Single-residue replacements in a nanobody designed against mouse S100-A8

Target, protein S100-A8 from Mus musculus: PSELEKALSNLIDVYHNYSNIQGNHHALYKNDFKKMVTTECPQFVQNINIENLFRELDINSDNAINFEEFLAMVIKVGVASHKDSHKE

Starting binder, a 115-residue nanobody (VHH): QLQLVESGGGLVQAGGSMRLSCAASRNVEYDLMGWHRQAPGKQRELVAKILLLLTGYADSVKGRFTISRDNTKNTVYLQMNSLKVEDTAVYYCAADDIFENAEYWGQGTQVTVSS

The two are predicted to dock like this:
Amino acid sequence: PSELEKALSNLIDVYHNYSNIQGNHHALYKNDFKKMVTTECPQFVQNINIENLFRELDINSDNAINFEEFLAMVIKVGVASHKDSHKE
Amino acid sequence: QLQLVESGGGLVQAGGSMRLSCAASRNVEYDLMGWHRQAPGKQRELVAKILLLLTGYADSVKGRFTISRDNTKNTVYLQMNSLKVEDTAVYYCAADDIFENAEYWGQGTQVTVSS
């Protein structure tokens, strides 16, 4: 697979490693979300209230982060990281 | 130091439609944007929110209201259809910037739905 395909697979694997299976889909609950971000994105969450981040990402308000909401976080981190790579 | 200015409110008959606009003073493409409302004597409640391509709605407005945005105009919209008297409230635009730990609110726009 291409480098982009490998990167996407890694994102999927990270989400799956921390989420729980609910029928045919995954759910990432608050405690597992906290563990995931503190382990996988420590610099991103250094100055962020993780409780507020969870609540803001939970767009459908089901008290879990689905894969699309996880990707929304990845986009925000990616955009911030990209901006930093050009300014620093 | 984000300013939000709502517009588009007013008087409308039940069953009617209205579109609210929220003009932001800067790009808000990556911010959580939302509409809240507060009816007389009630607590402010979330109506709709948008983050990137994802949208969420309060149960009371699902199927009737649509949140959207135009990032070229730094503007967020709330399209309100099939309006009910119960939708009467002051509607507020809000923005959350997760990275800056900052929350911003507009001054509000009155929506009155008459029977």

The site on the target combined helical residues, including F44, L53, E56, E68, E69, A72, I75, K76 and V79, with loop residues such as I48, D58 and I59. It thus presented hydrophobic side chains interspersed with charged ones. Numbering runs sequentially along each chain and follows no antibody scheme.

All structures and outcomes described here were computed, and none was measured experimentally. Each variant was made from, and compared with, the best design at that point, termed the parent sequence.

D96N replaced a CDR3 aspartate that lay against the like-charged target E56. With D96N, the modelled complex seemed about as tightly bound, and the parent sequence was retained. N96 hydrogen-bonded to target E56, and binder K49 gained a hydrogen bond to target S61, but exchanging the apparent repulsion for a polar contact brought no clear benefit.

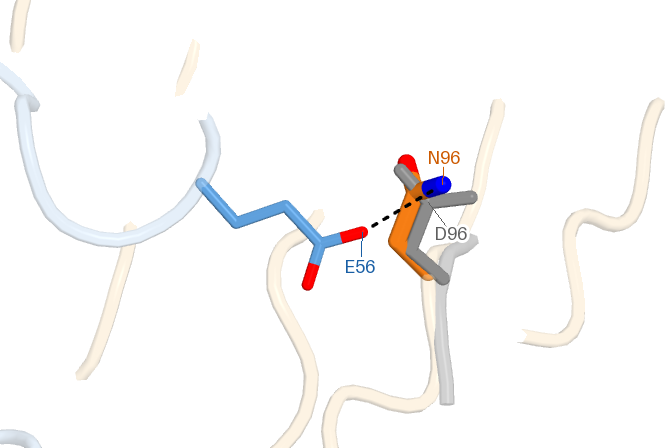
D96N beside target E56, with the old side chain in gray, the new one in orange and the target residue in blue. Here and below, any dashes link polar atoms that lie close in one sampled model; the text follows the consensus of the predictions, so the two can differ.

T55I altered a CDR2 threonine that only grazed target I59. This replacement was predicted to leave binding essentially as it was and was not kept. The isoleucine also made only marginal contact, so its added hydrophobic surface probably found little to cover.

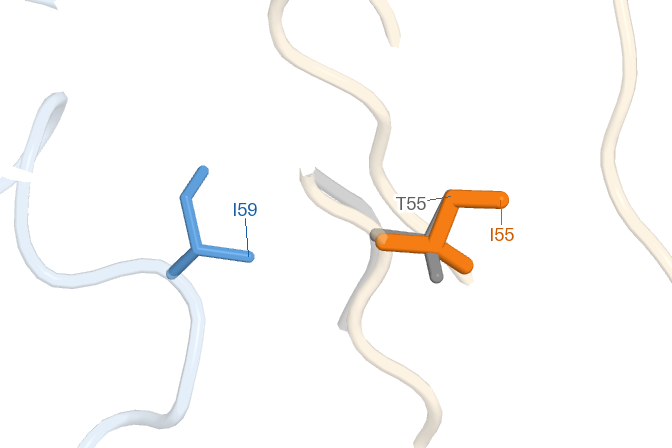
T55I with target I59.

L54K introduced a positive charge at a CDR2 leucine that rested against target I59, E68 and E69. The change hurt predicted binding severely and was discarded. The binder could no longer be placed reliably. Although the two glutamates might seem to invite a lysine, the leucine probably served to cover target I59 and the nonpolar stems of those acidic side chains.

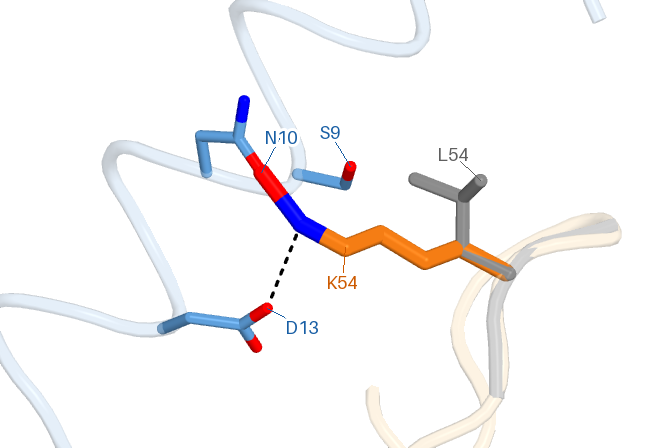
L54K, with the old binder superimposed on the new pose and target S9, N10 and D13 drawn.

L52Y enlarged a CDR2 leucine that contacted target A72 and I75. In this binder, L52Y reduced predicted binding and was rejected. No dependable binding arrangement emerged, possibly because the close fit against the target helix left too little room for a phenol ring.

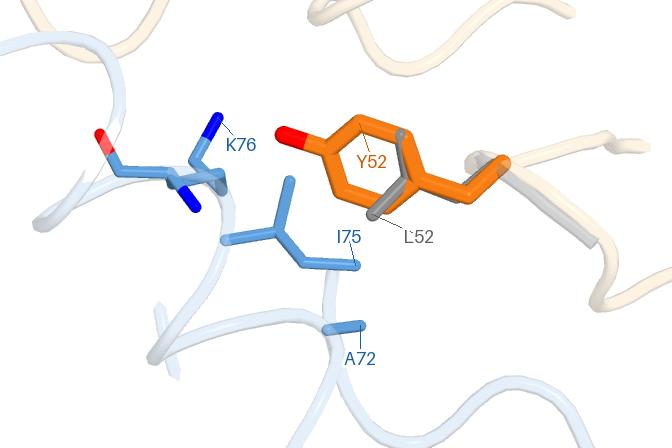
L52Y with target A72, I75 and K76.

Y30Q removed a CDR1 ring that lay on target I75 and V79, at a position also joined to target K76 by a backbone hydrogen bond. With Y30Q, the computed complex seemed similarly stable, and the parent sequence stood. Q30 preserved the hydrogen bond but lost the ring's packing, while binder K49 gained hydrogen bonds to the target I59 backbone and S61. Either the ring contributed little or the new contacts offset its loss.

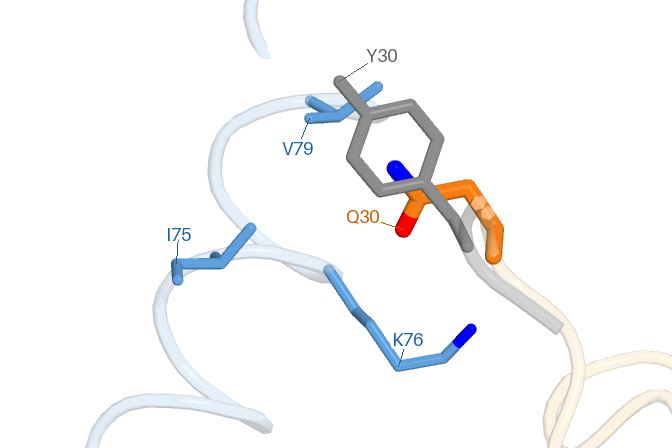
Y30Q with target I75, K76 and V79.

F99M exchanged the CDR3 phenylalanine that touched target F44, K76 and A80. The replacement left predicted binding much as it was and was not adopted. Methionine reached the same residues as well as target V77, and binder D31 formed a salt bridge with target K76. This patch appeared to accept a flexible hydrophobic chain in place of a ring.

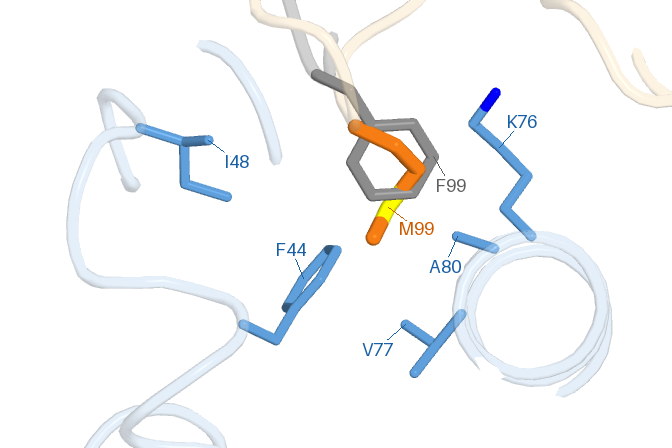
F99M with target F44, I48, K76, V77 and A80.

D96L substituted a hydrophobic residue for the aspartate next to target E56. The change was about neutral for predicted binding and was not kept. L96 remained against target E56, and further hydrogen bonds appeared at binder L32 and K49. As with D96N, removing the negative charge was not sufficient.

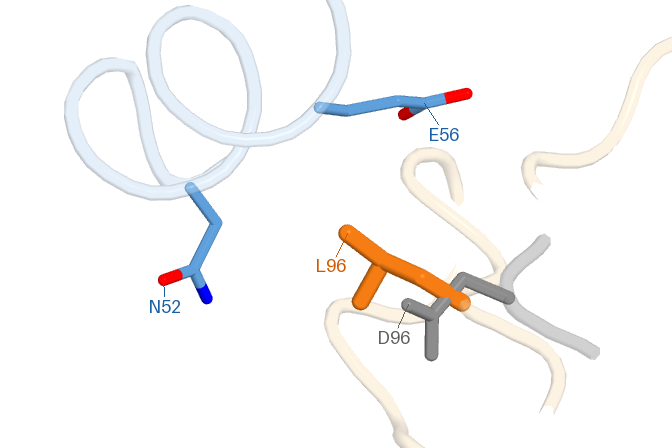
D96L with target N52 and E56.

L51M changed a CDR2 leucine seated against target I59 and A72. In this binder, L51M did not appreciably alter predicted binding, so the leucine stayed. Methionine kept the contact with target I59 and exchanged A72 for L57 and K76, suggesting that a flexible chain of similar volume could find an equivalent fit.

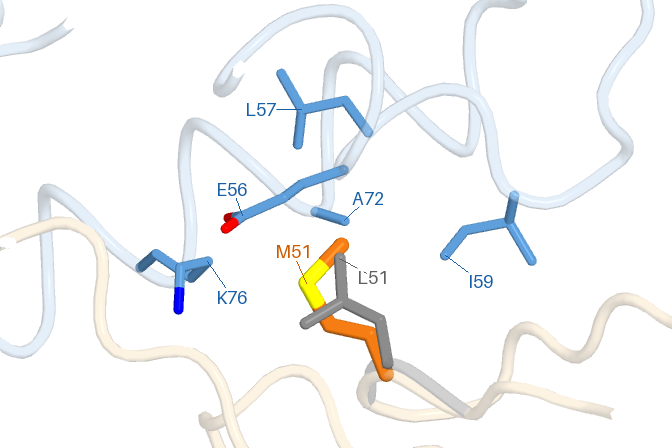
L51M with target E56, L57, I59, A72 and K76.

L51F put an aromatic ring in place of the same leucine beside target I59 and A72. With L51F, the modelled complex seemed more loosely bound, and the variant was dropped. Its placement on the target was uncertain. Because methionine had been tolerated, the likely difficulty was the bulk and rigidity of the ring.

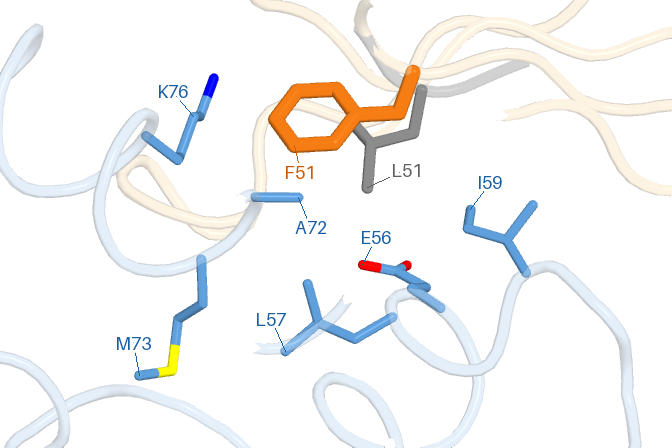
L51F with target E56, L57, I59, A72, M73 and K76.

L32N gave a polar side chain to a CDR1 position where leucine had leaned on target E56. The replacement was predicted to leave binding about the same and was not carried forward. N32 stayed against target E56 and hydrogen-bonded to its backbone and to target K76, while binder I98 lost contact with target L53. The new bonds may only have repaid that loss and the cost of removing water from the amide.

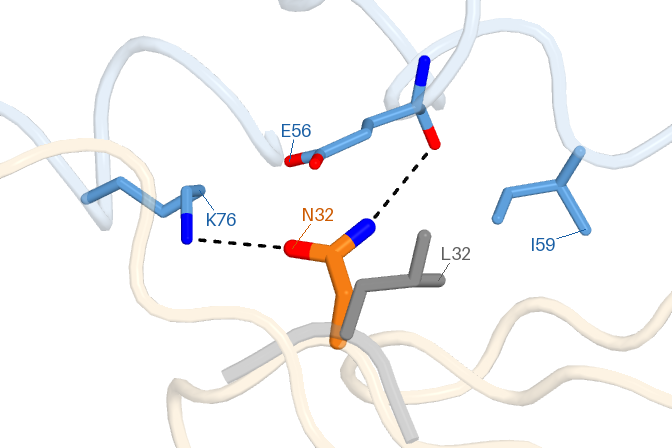
L32N with target E56, I59 and K76.

Y30G deleted the CDR1 side chain that covered target I75 and V79. The change hurt predicted binding and was rejected. The model settled on no trustworthy arrangement. Since glutamine had been tolerated without the ring's contacts, their loss alone was an unlikely cause. Glycine may instead have loosened the loop and its backbone hydrogen bond to target K76.

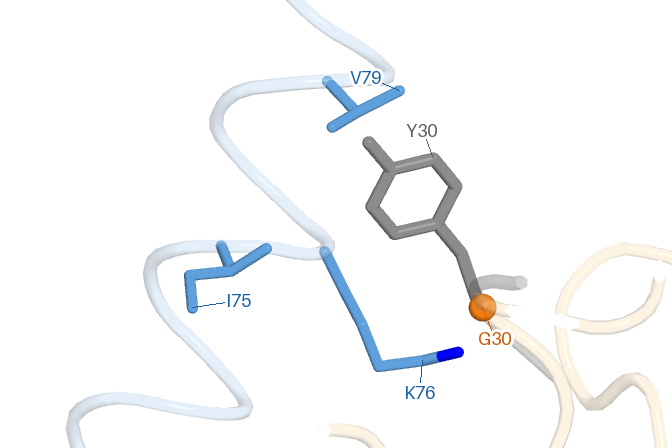
Y30G with target I75, K76 and V79.

D96S shortened and neutralized the CDR3 side chain adjoining target E56. In this binder, D96S boosted predicted binding slightly, and the variant became the parent sequence. S96 made no persistent contact with the target. Asparagine and leucine had also removed the charge but remained against target E56, so the small gain may have come from relieving crowding along with repulsion.

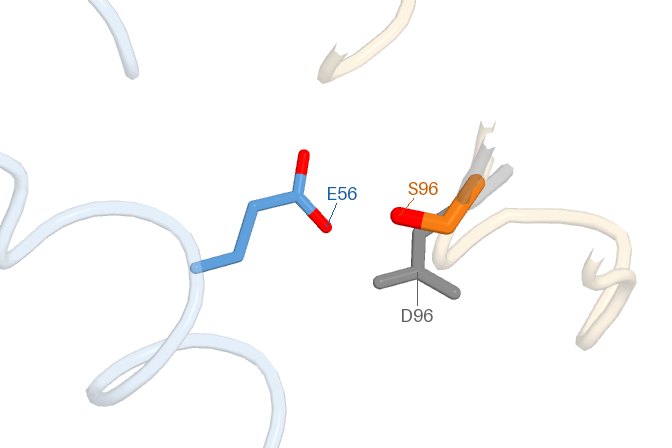
D96S with target E56.

L54H, made in the D96S background, placed an imidazole where leucine had met target I59, E68 and E69. With L54H, the computed complex seemed far more loosely bound, and the leucine was retained. No well-defined binding mode was found. A flat, polar ring was presumably a poor substitute for aliphatic packing.

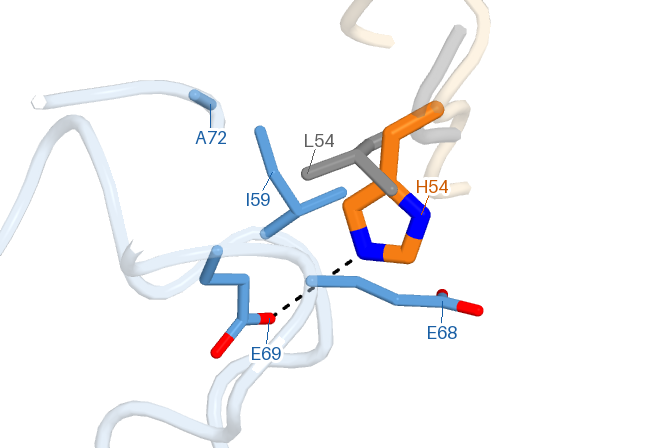
L54H with target I59, E68, E69 and A72.

L54Y put a larger ring at the same leucine, again facing target I59, E68 and E69. This replacement was predicted to weaken binding greatly and was discarded. The binder's position was again unresolved. Together with lysine and histidine, tyrosine pointed to a need for both the compact shape and the nonpolar character of leucine.

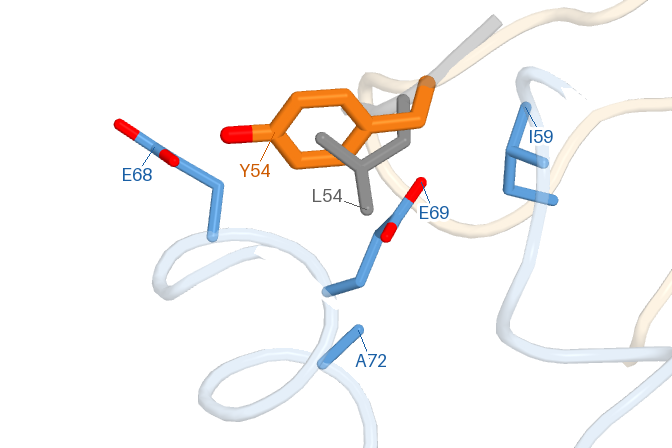
L54Y with target I59, E68, E69 and A72.

I98L moved the branch point of a CDR3 side chain that, in the current parent sequence, touched target I48, L53, E56 and K76. The change was roughly neutral for predicted binding and was not adopted. Leucine kept only the contacts with target L53 and E56, and binder K49 lost its bond to the target D58 backbone. New salt bridges from binder D31 and D97 to target K76 may have compensated.

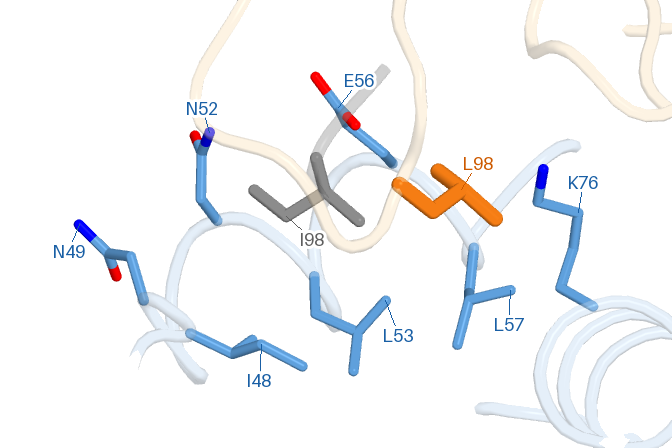
I98L with target I48, N49, N52, L53, E56, L57 and K76.

L32P constrained the CDR1 backbone at the leucine abutting target E56. In this binder, L32P did not noticeably alter predicted binding, and the parent sequence was unchanged. Proline maintained that contact, while binder E103 gained a salt bridge with target R55 and binder F99 lost contact with target K76. As with asparagine, the position appeared permissive.

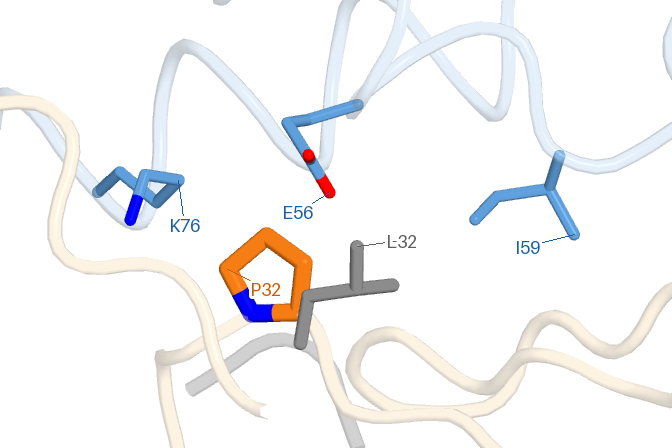
L32P with target E56, I59 and K76.

I98V trimmed one carbon from the isoleucine lying against target I48, L53, E56 and K76. With I98V, the modelled complex seemed more tightly bound, and D96S/I98V became the parent sequence. Valine contacted target I48, N52, L53 and E56 and made a backbone hydrogen bond to E56. Binder D97 formed a salt bridge with target K76, although it also approached the like-charged E56. A smaller residue that remained β-branched may have let the loop seat more closely than isoleucine or leucine allowed.

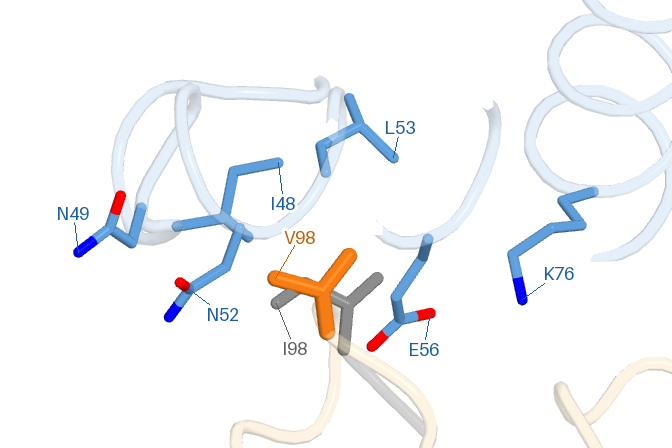
I98V with target I48, N49, N52, L53, E56 and K76.

D31N neutralized a CDR1 aspartate that had no stable target contact in the parent sequence. The replacement was predicted to strengthen binding and was carried forward with D96S/I98V. N31 also lacked a stable contact, so direct interactions did not explain the gain. An effect on loop conformation or longer-range electrostatics was possible.

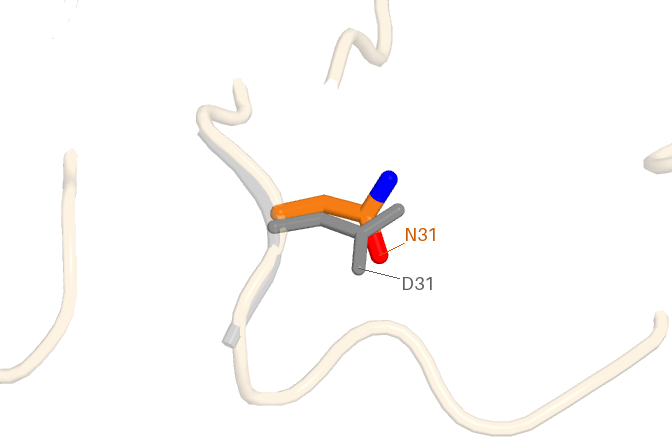
D31N, with no target residue near enough to be drawn.

K49R replaced a CDR2 lysine that lay along target I59 and hydrogen-bonded to the target D58 backbone and S61. The change hurt predicted binding, and the lysine was retained. Arginine preserved those interactions and added hydrogen bonds to the backbone of target R55 and I59. However, binder V98 lost its packing against target E56, as did binder F99 against target L53. The larger group may have shifted the binder at the expense of the CDR3 fit.

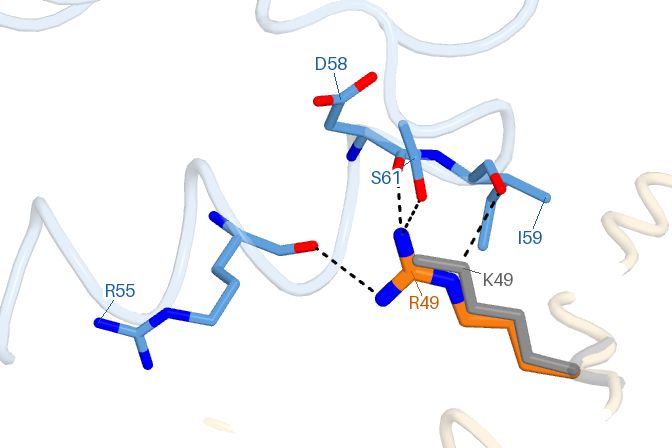
K49R with target R55, D58, I59 and S61.

The best design overall was D31N/D96S/I98V: QLQLVESGGGLVQAGGSMRLSCAASRNVEYNLMGWHRQAPGKQRELVAKILLLLTGYADSVKGRFTISRDNTKNTVYLQMNSLKVEDTAVYYCAASDVFENAEYWGQGTQVTVSS

It was predicted to bind far better than the starting design, with moderate confidence in the modelled interface.

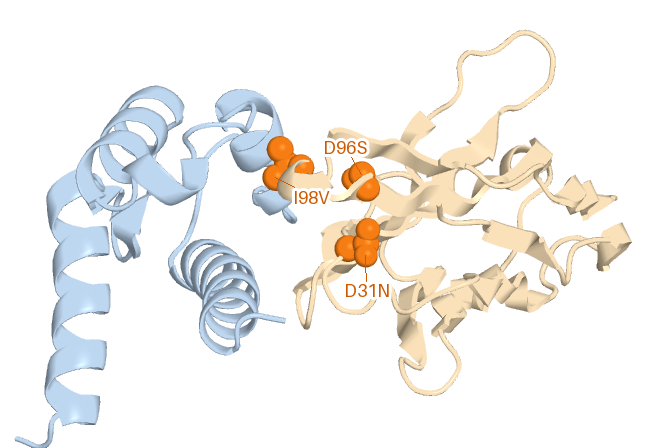
The whole final complex, with the target in pale blue, the binder in pale orange and the side chains changed by D31N/D96S/I98V as orange spheres.

Taken together, the predictions favored a binder with compact aliphatic side chains in CDR2. Binder L54, against target I59, E68 and E69, was the most sensitive position, while binder L52 covered target A72 and I75. Binder position 51, beside target L57 and I59, accepted leucine or methionine. Lysine was preferred to arginine at binder position 49 for engaging the target loop from D58 to S61.

In CDR3, the predictions favored a small β-branched valine at position 98, facing target I48, N52, L53 and E56, and a hydrophobic phenylalanine or methionine at 99, beside target F44. Serine was slightly preferred at binder position 96, and binder D97, which was never varied, paired with target K76. In CDR1, asparagine was favored over aspartate at 31, position 30 accepted tyrosine or glutamine with its backbone hydrogen bond intact, and position 32 was tolerant. The binder changes to avoid were rings at 51, 52 or 54, lysine at 54, glycine at 30 and arginine at 49. Additional hydrogen bonds alone were a poor guide to predicted binding, which appeared to depend more on side-chain fit.